Reshaping a nanobody against a PIN family toxin

The target is a putative PIN family toxin from a toxin-antitoxin system of a Solirubrobacterales bacterium, and the binder is a nanobody.

Target sequence: MTLRALCDTNVLVSAFIAGGPPSRVIESSIEGRVELVLADPVLGELERVLNLKLGFEPERVRNITALLINISVAQIGAPTQPVEAITGDLDDDVVLACGVNAGVHVIVSGDRRHMLPVREHSGIRIISPQALLAELLGEQ

Starting nanobody: QVQLVESGGGLVQPGRSLRLSCAASGYTISGAAAAWYRQAPGKQRELVASIMLLNLTDYADSVKGRFTISRDNGKNTVYLQMNSLKPEDTAVYYCNVEYKEYWGQGTQVTVSS

Backbone model:
Amino acid sequence: MTLRALCDTNVLVSAFIAGGPPSRVIESSIEGRVELVLADPVLGELERVLNLKLGFEPERVRNITALLINISVAQIGAPTQPVEAITGDLDDDVVLACGVNAGVHVIVSGDRRHMLPVREHSGIRIISPQALLAELLGEQ
Amino acid sequence: QVQLVESGGGLVQPGRSLRLSCAASGYTISGAAAAWYRQAPGKQRELVASIMLLNLTDYADSVKGRFTISRDNGKNTVYLQMNSLKPEDTAVYYCNVEYKEYWGQGTQVTVSS
Repeated sequence: MTLRALCDTNVLVSAFIAGGPPSRVIESSIEGRVELVLADPVLGELERVLNLKLGFEPERVRNITALLINISVAQIGAPTQPVEAITGDLDDDVVLACGVNAGVHVIVSGDRRHMLPVREHSGIRIISPQALLAELLGEQ
Repeated sequence: QVQLVESGGGLVQPGRSLRLSCAASGYTISGAAAAWYRQAPGKQRELVASIMLLNLTDYADSVKGRFTISRDNGKNTVYLQMNSLKPEDTAVYYCNVEYKEYWGQGTQVTVSS
């Protein structure tokens, strides 16, 4: 069974800017070793970070988001029901809710403050990019 | 520590070609954002070409069709192939990695008859 993973915004930013484990998670999705799921709130935040924080022109932002959509297996909209307060951060609680609604196996985050301490929610594990890559190597 | 070393600049006649190289050390360039910028005398530094994950590329309008950015992950190096050079391409060319985080020292390109 191929894992379905939802990456948070910072993992996606790091994948395109810094490389390293986040970029290898995206590459593993292209290779079919993990199935990437995208959440609209995460994509919206990604667009804002790329444009407003990093100064990318709108066309460059669209090229990045279009590439992510093209390689993903599913795209999930924002929650329509009230979001549970789990992480201590409202935006991260939205990401968890998207993961539940999409039925993902893992949420991938480097956030040691709010996301990683949760460890598991509703059967969804919250793990680092490094931890996901280690699991994929073990599965062969 | 990260070091970026540019090479391949020089003086050339209009219409000729040059290939710039940027060798990285202390940083793995595979997957990372890399770019070439240039700065002509009296002007601000401007983006020339960029390459990101999965070879997603972008070019300044003034160089589209003439310049090509590429990378060789095995050599940990980014390239800028510059064809059909014009006097207005004269500038110091800078290699950048991780979106403005790391910079090389620059290499001079002069296009003059």

The site is a largely helical surface. One stretch runs from the target's Ala15 to Ile30, with a loop at Gly19 and Gly20, and another runs from its Leu54 to Leu67, with a loop at Gly55 and Phe56. Residues are numbered sequentially along each chain, with no antibody numbering scheme. Every structure and binding outcome here is a computational prediction, not a measurement.

Round 1. Phenylalanine in place of Glu98, in CDR3, is likely an improvement. The glutamate lies against the target's Ile17 and Ala18, and the phenylalanine rests on the same pair. Neither target side chain can pair with a charge, so a nonpolar ring probably suits the spot better than a carboxylate. The swap is kept in the running best.

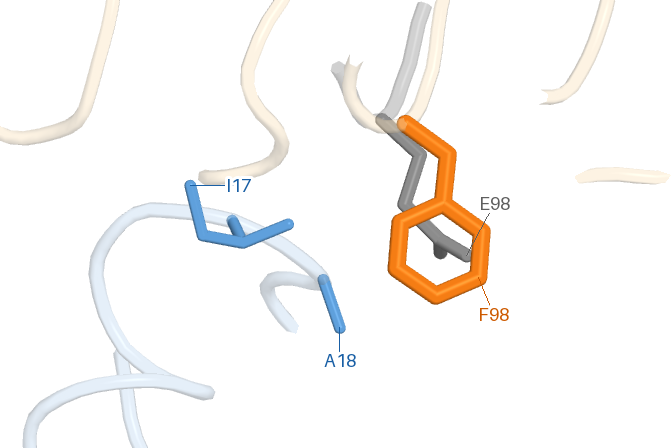
Phenylalanine in place of Glu98 beside the target's Ile17 and Ala18, with the old side chain in gray, the new one in orange and target residues in blue. Dashes in these pictures mark polar contacts in a single prediction; some don't hold up in repeat predictions, and the text doesn't count them.

Round 2. Once glutamine is introduced in place of the binder's Leu54, in CDR2, the nanobody is predicted to become a much weaker binder. The leucine nestles against the target's Ile30 and Leu67, whereas the variant cannot be placed on the target with confidence. A polar amide is presumably a poor partner for those greasy side chains. Leucine stays.

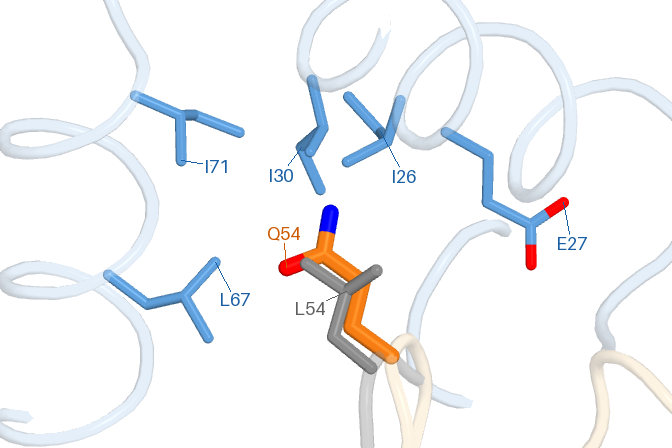
Glutamine in place of the binder's Leu54, laid onto the earlier design's pose, with the target's Ile26, Glu27, Ile30, Leu67 and Ile71.

Round 3. Put simply, isoleucine in place of Met52, in CDR2, is expected to make this binder stick far less tightly. Methionine touches the target's Phe16, Phe56 and Ile64, but isoleucine yields no reliable binding pose. Both are hydrophobic, so shape may be the issue: isoleucine branches right next to the backbone and has less reach. The swap is dropped.

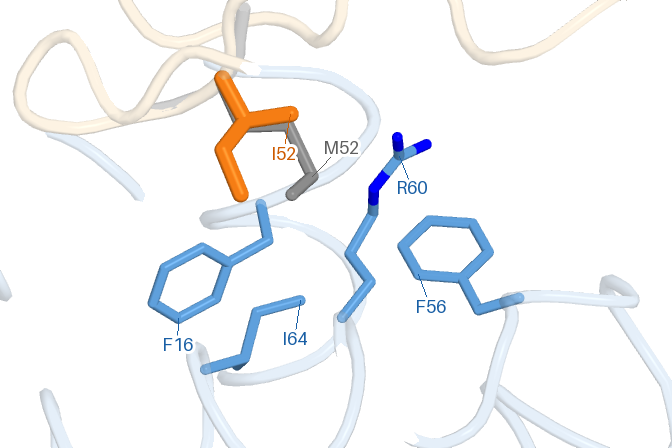
Isoleucine in place of Met52, with the target's Phe16, Phe56, Arg60 and Ile64.

Round 4. Threonine in place of Ala32, in CDR1, is computed to reduce affinity sharply. The alanine sits against the target's Ala18, and with threonine the binder's position becomes uncertain. Next door, the binder's Ala33 makes a backbone-to-backbone hydrogen bond with the target's Ile17, so the chains may be too close here for extra bulk. Alanine is retained.

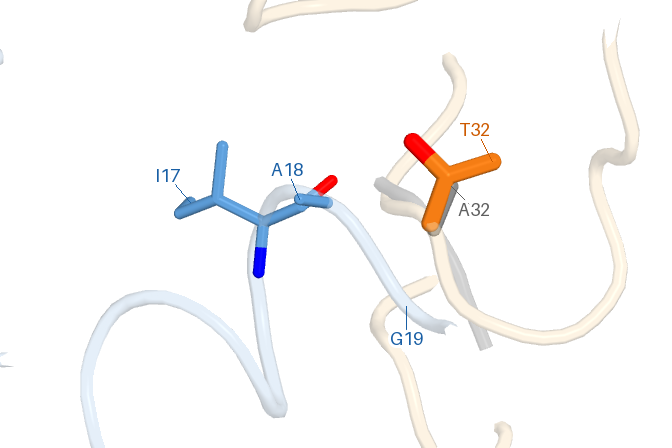
Threonine in place of Ala32, laid onto the earlier design's pose, with the target's Ile17, Ala18 and Gly19.

Round 5. With tyrosine in place of Leu53, in CDR2, the modelled grip on the target loosens. Leucine fits among the target's Ala15, Phe16, Ser23, Ile26 and Glu27. The variant docks differently, with the tyrosine against the target's Asp40, Leu43 and Gly44, a backbone hydrogen bond to Glu47 and a hydrogen bond to Gln75. The move suggests that the original pocket does not easily take a large ring. The running best is unchanged.

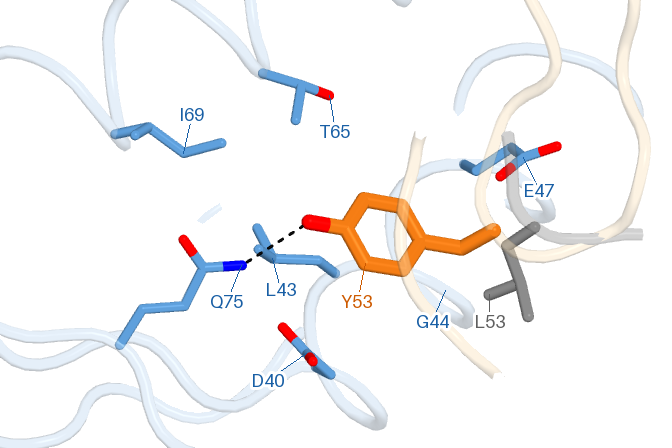
Tyrosine in place of Leu53, with the old binder laid onto the new pose, among the target's Asp40, Leu43, Gly44, Glu47, Thr65, Ile69 and Gln75.

Round 6. Following a swap to histidine in place of Tyr99, in CDR3, this binder is predicted to bind much more weakly. Tyrosine leans on the target's Leu54 and Phe56 and hydrogen bonds to the backbone of that leucine. No trustworthy pose emerges for histidine, whose shorter, more polar side chain probably cannot do both jobs. Tyrosine stays.

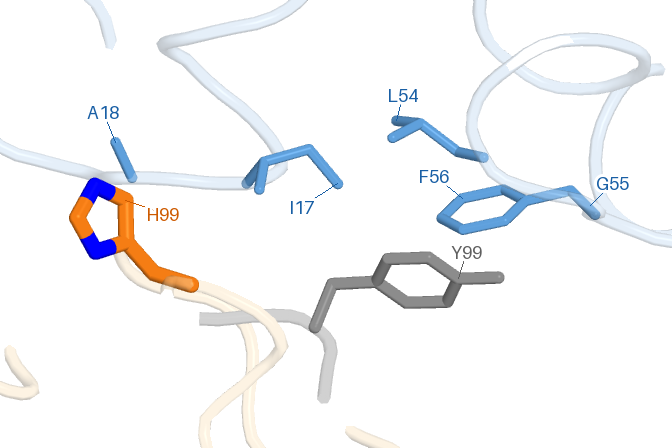
Histidine in place of Tyr99, laid onto the earlier design's pose, with the target's Ile17, Ala18, Leu54, Gly55 and Phe56.

Round 7. Phenylalanine in place of Asp58, in CDR2, is likely a major setback. The aspartate only grazes the target's Arg60, yet without it the binder finds no convincing placement. So light a contact hardly explains the loss, though a negative charge near that arginine may matter more than it appears to. The swap is set aside.

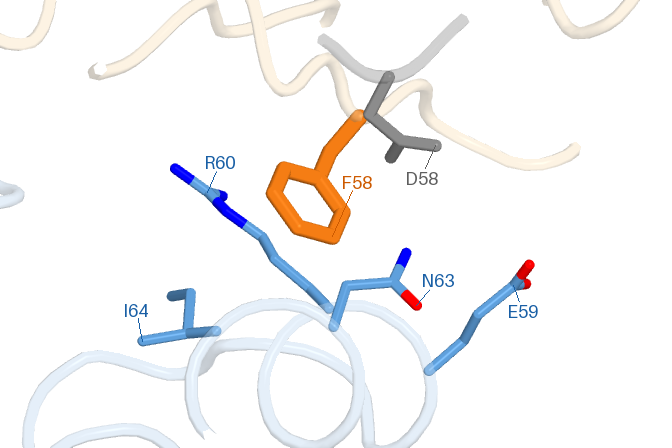
Phenylalanine in place of Asp58, with the target's Glu59, Arg60, Asn63 and Ile64.

Round 8. Once lysine is introduced in place of the binder's Leu54, the design becomes a far weaker binder in the prediction. Leucine's packing on the target's Ile30 and Leu67 again gives way to an uncertain pose. The target's Glu27 is nearby, but any attraction to it apparently cannot make up for putting a charge on a hydrophobic patch. Leucine remains.

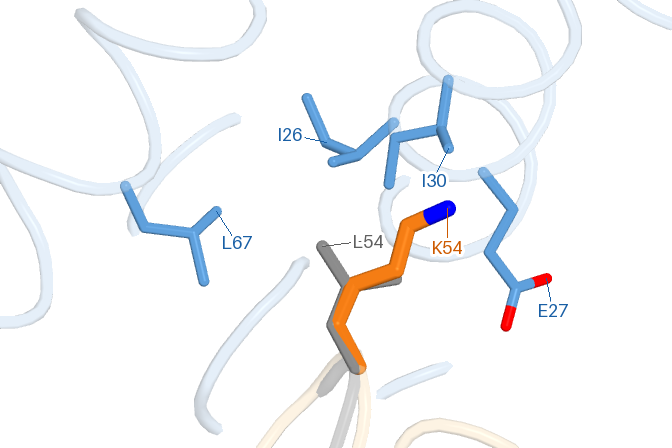
Lysine in place of the binder's Leu54, laid onto the earlier design's pose, with the target's Ile26, Glu27, Ile30 and Leu67.

Round 9. Phenylalanine in place of Leu53 is expected to make this binder stick much less tightly. The ring keeps leucine's neighbors on the target, Ala15, Phe16, Ser23, Ile26 and Glu27, but over in CDR3 the binder's Phe98 loses touch with the target's Ile17. Together with the tyrosine result, this suggests a pocket sized for leucine, where a ring shifts the rest of the binder. The swap is not kept.

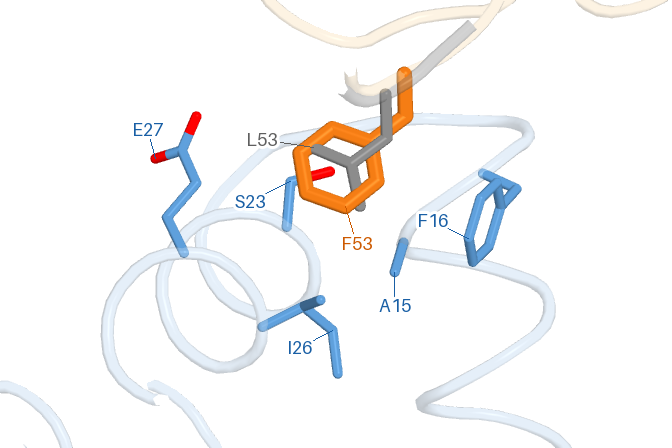
Phenylalanine in place of Leu53, with the target's Ala15, Phe16, Ser23, Ile26 and Glu27.

Round 10. Arginine in place of Ser30, in CDR1, is computed to enhance affinity greatly. Serine merely brushes the target's Gly19 and Gly20, while the long arginine reaches Glu27 and forms a salt bridge. It also comes close to the target's Arg24, a like charge, but the new pairing seems to outweigh that repulsion. Arg30 joins Phe98 in the running best.

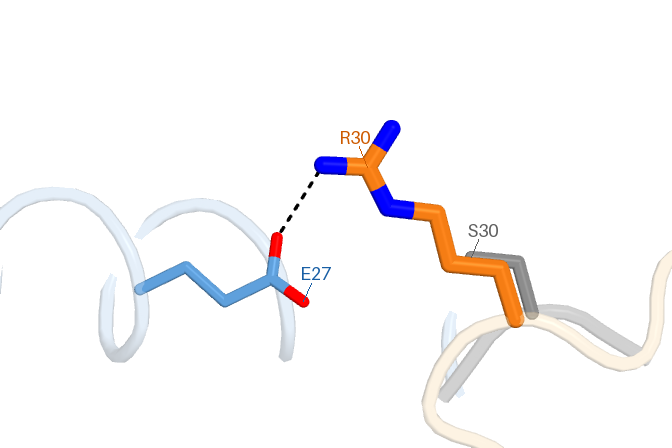
Arginine in place of Ser30, with the target's Glu27.

Round 11. With phenylalanine in place of Met52, the predicted grip on the target tightens. Methionine's contacts with the target's Phe16, Phe56 and Ile64 give way to packing on Phe56 and Arg60. A flat ring can sit well against both another aromatic and an arginine, which may be worth more than the contacts it gives up. Phe52 is carried forward.

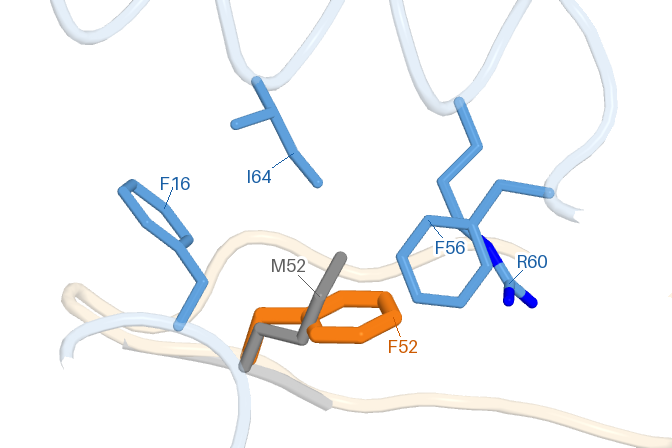
Phenylalanine in place of Met52, with the target's Phe16, Phe56, Arg60 and Ile64.

Round 12. Following a swap to methionine in place of Tyr99, this binder is expected to bind far more weakly. Methionine still meets the target's Leu54 and picks up Ile17, but the hydrogen bond to the target backbone and the packing on Phe56 are gone. Read alongside histidine, this points to a need for tyrosine's combination of ring, length and hydroxyl. Tyrosine is retained.

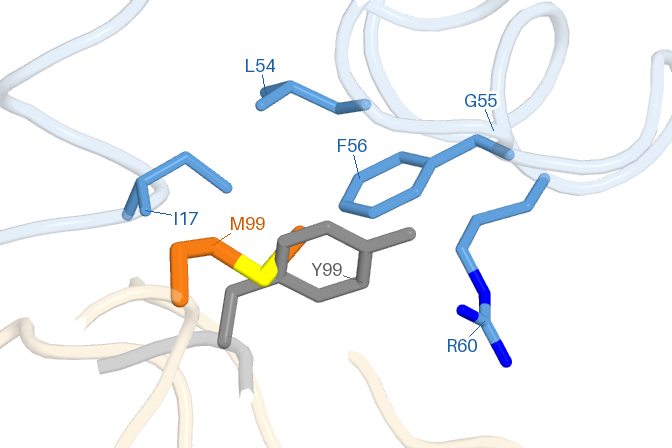
Methionine in place of Tyr99, with the target's Ile17, Leu54, Gly55, Phe56 and Arg60.

Round 13. Valine in place of Phe52 is likely a severe setback. It touches the target's Phe16 instead of Phe56 and Arg60, and the salt bridge that the binder's Asp58 makes with Arg60 in the running best is lost too. Like isoleucine, valine is branched near the backbone and probably too short to fill this space. The swap is dropped.

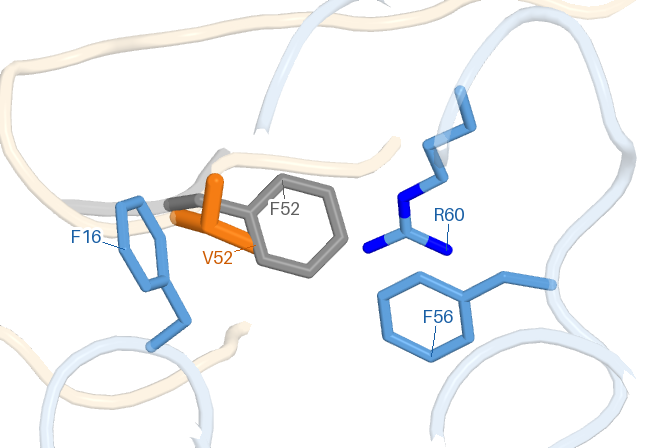
Valine in place of Phe52, with the target's Phe16, Phe56 and Arg60.

Round 14. Once tryptophan is introduced in place of the binder's Leu56, in CDR2, modelled binding becomes much weaker. Both side chains lie along the target's Asn63, Ile64 and Leu67, but with tryptophan the binder's Ser50 loses its hydrogen bond to the target's Arg60. The bulky ring system may nudge CDR2 out of position. Leucine stays.

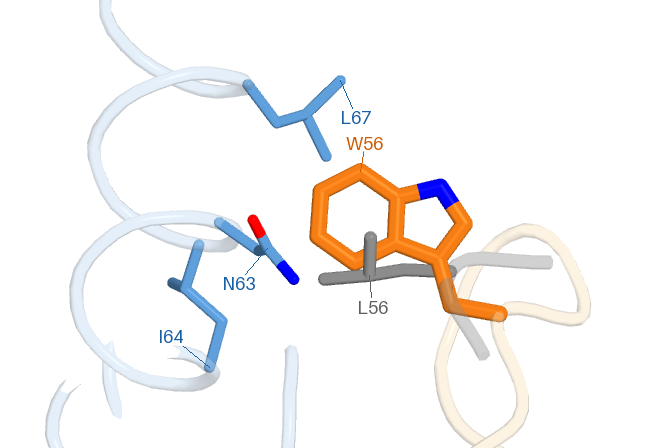
Tryptophan in place of the binder's Leu56, with the target's Asn63, Ile64 and Leu67.

Round 15. Put simply, tryptophan in place of Phe52 is predicted to make this binder stick far less tightly. It keeps the packing on the target's Phe56 and Arg60, while the binder's Tyr99 gains contact with the target's Ile17 and the binder's Leu56 loses Asn63. These small shifts do not fully explain the drop, but they suggest that the larger ring crowds the interface. Phenylalanine is retained.

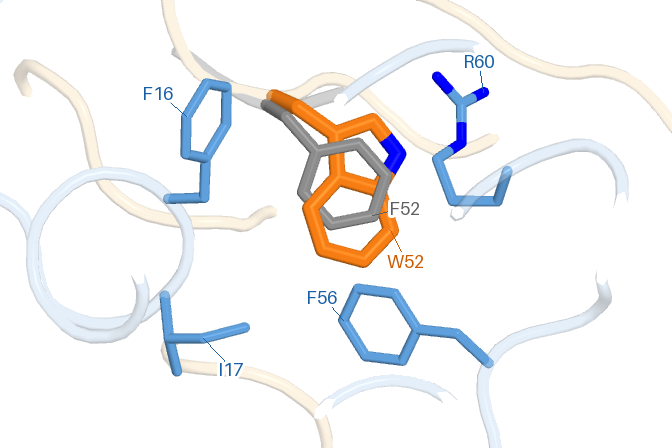
Tryptophan in place of Phe52, with the target's Phe16, Ile17, Phe56 and Arg60.

The best design overall comes from round 11 and carries arginine in place of Ser30, phenylalanine in place of Met52 and phenylalanine in place of Glu98. It is predicted to bind far better than the starting nanobody, with a confidently modelled interface.

Final nanobody: QVQLVESGGGLVQPGRSLRLSCAASGYTIRGAAAAWYRQAPGKQRELVASIFLLNLTDYADSVKGRFTISRDNGKNTVYLQMNSLKPEDTAVYYCNVFYKEYWGQGTQVTVSS

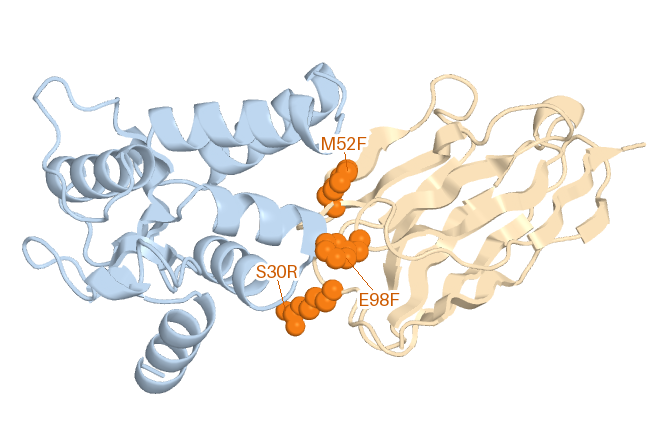
The whole final complex, with the target in pale blue, the binder in pale orange and the side chains that differ from the start as orange spheres.

For this target, the predictions favor a closely fitted hydrophobic center, supplied mostly by CDR2. That means leucine at binder position 53 for the pocket by the target's Phe16 and Ile26, leucine at 54 for Ile30 and Leu67, and leucine at 56 along Asn63, Ile64 and Leu67. Binder position 52 does best with phenylalanine against the target's Phe56 and Arg60. In CDR3, position 98 prefers phenylalanine to glutamate over the target's Ile17 and Ala18, and position 99 wants a tyrosine that can both pack and reach the backbone of the target's Leu54.

Around that center, the predictions favor matched polar partners: the binder's Arg30 for the target's Glu27, and its Asp58 and Ser50 for the target's Arg60. The binder's Tyr27 and Ala33 also hydrogen bond to the target backbone at Ala18 and Ile17 respectively, though neither is varied here. The swaps to avoid in the binder are polar or charged side chains at 54, aromatic rings at 53, tryptophan at 52 or 56, valine or isoleucine at 52, threonine at 32, phenylalanine at 58, and histidine or methionine at 99.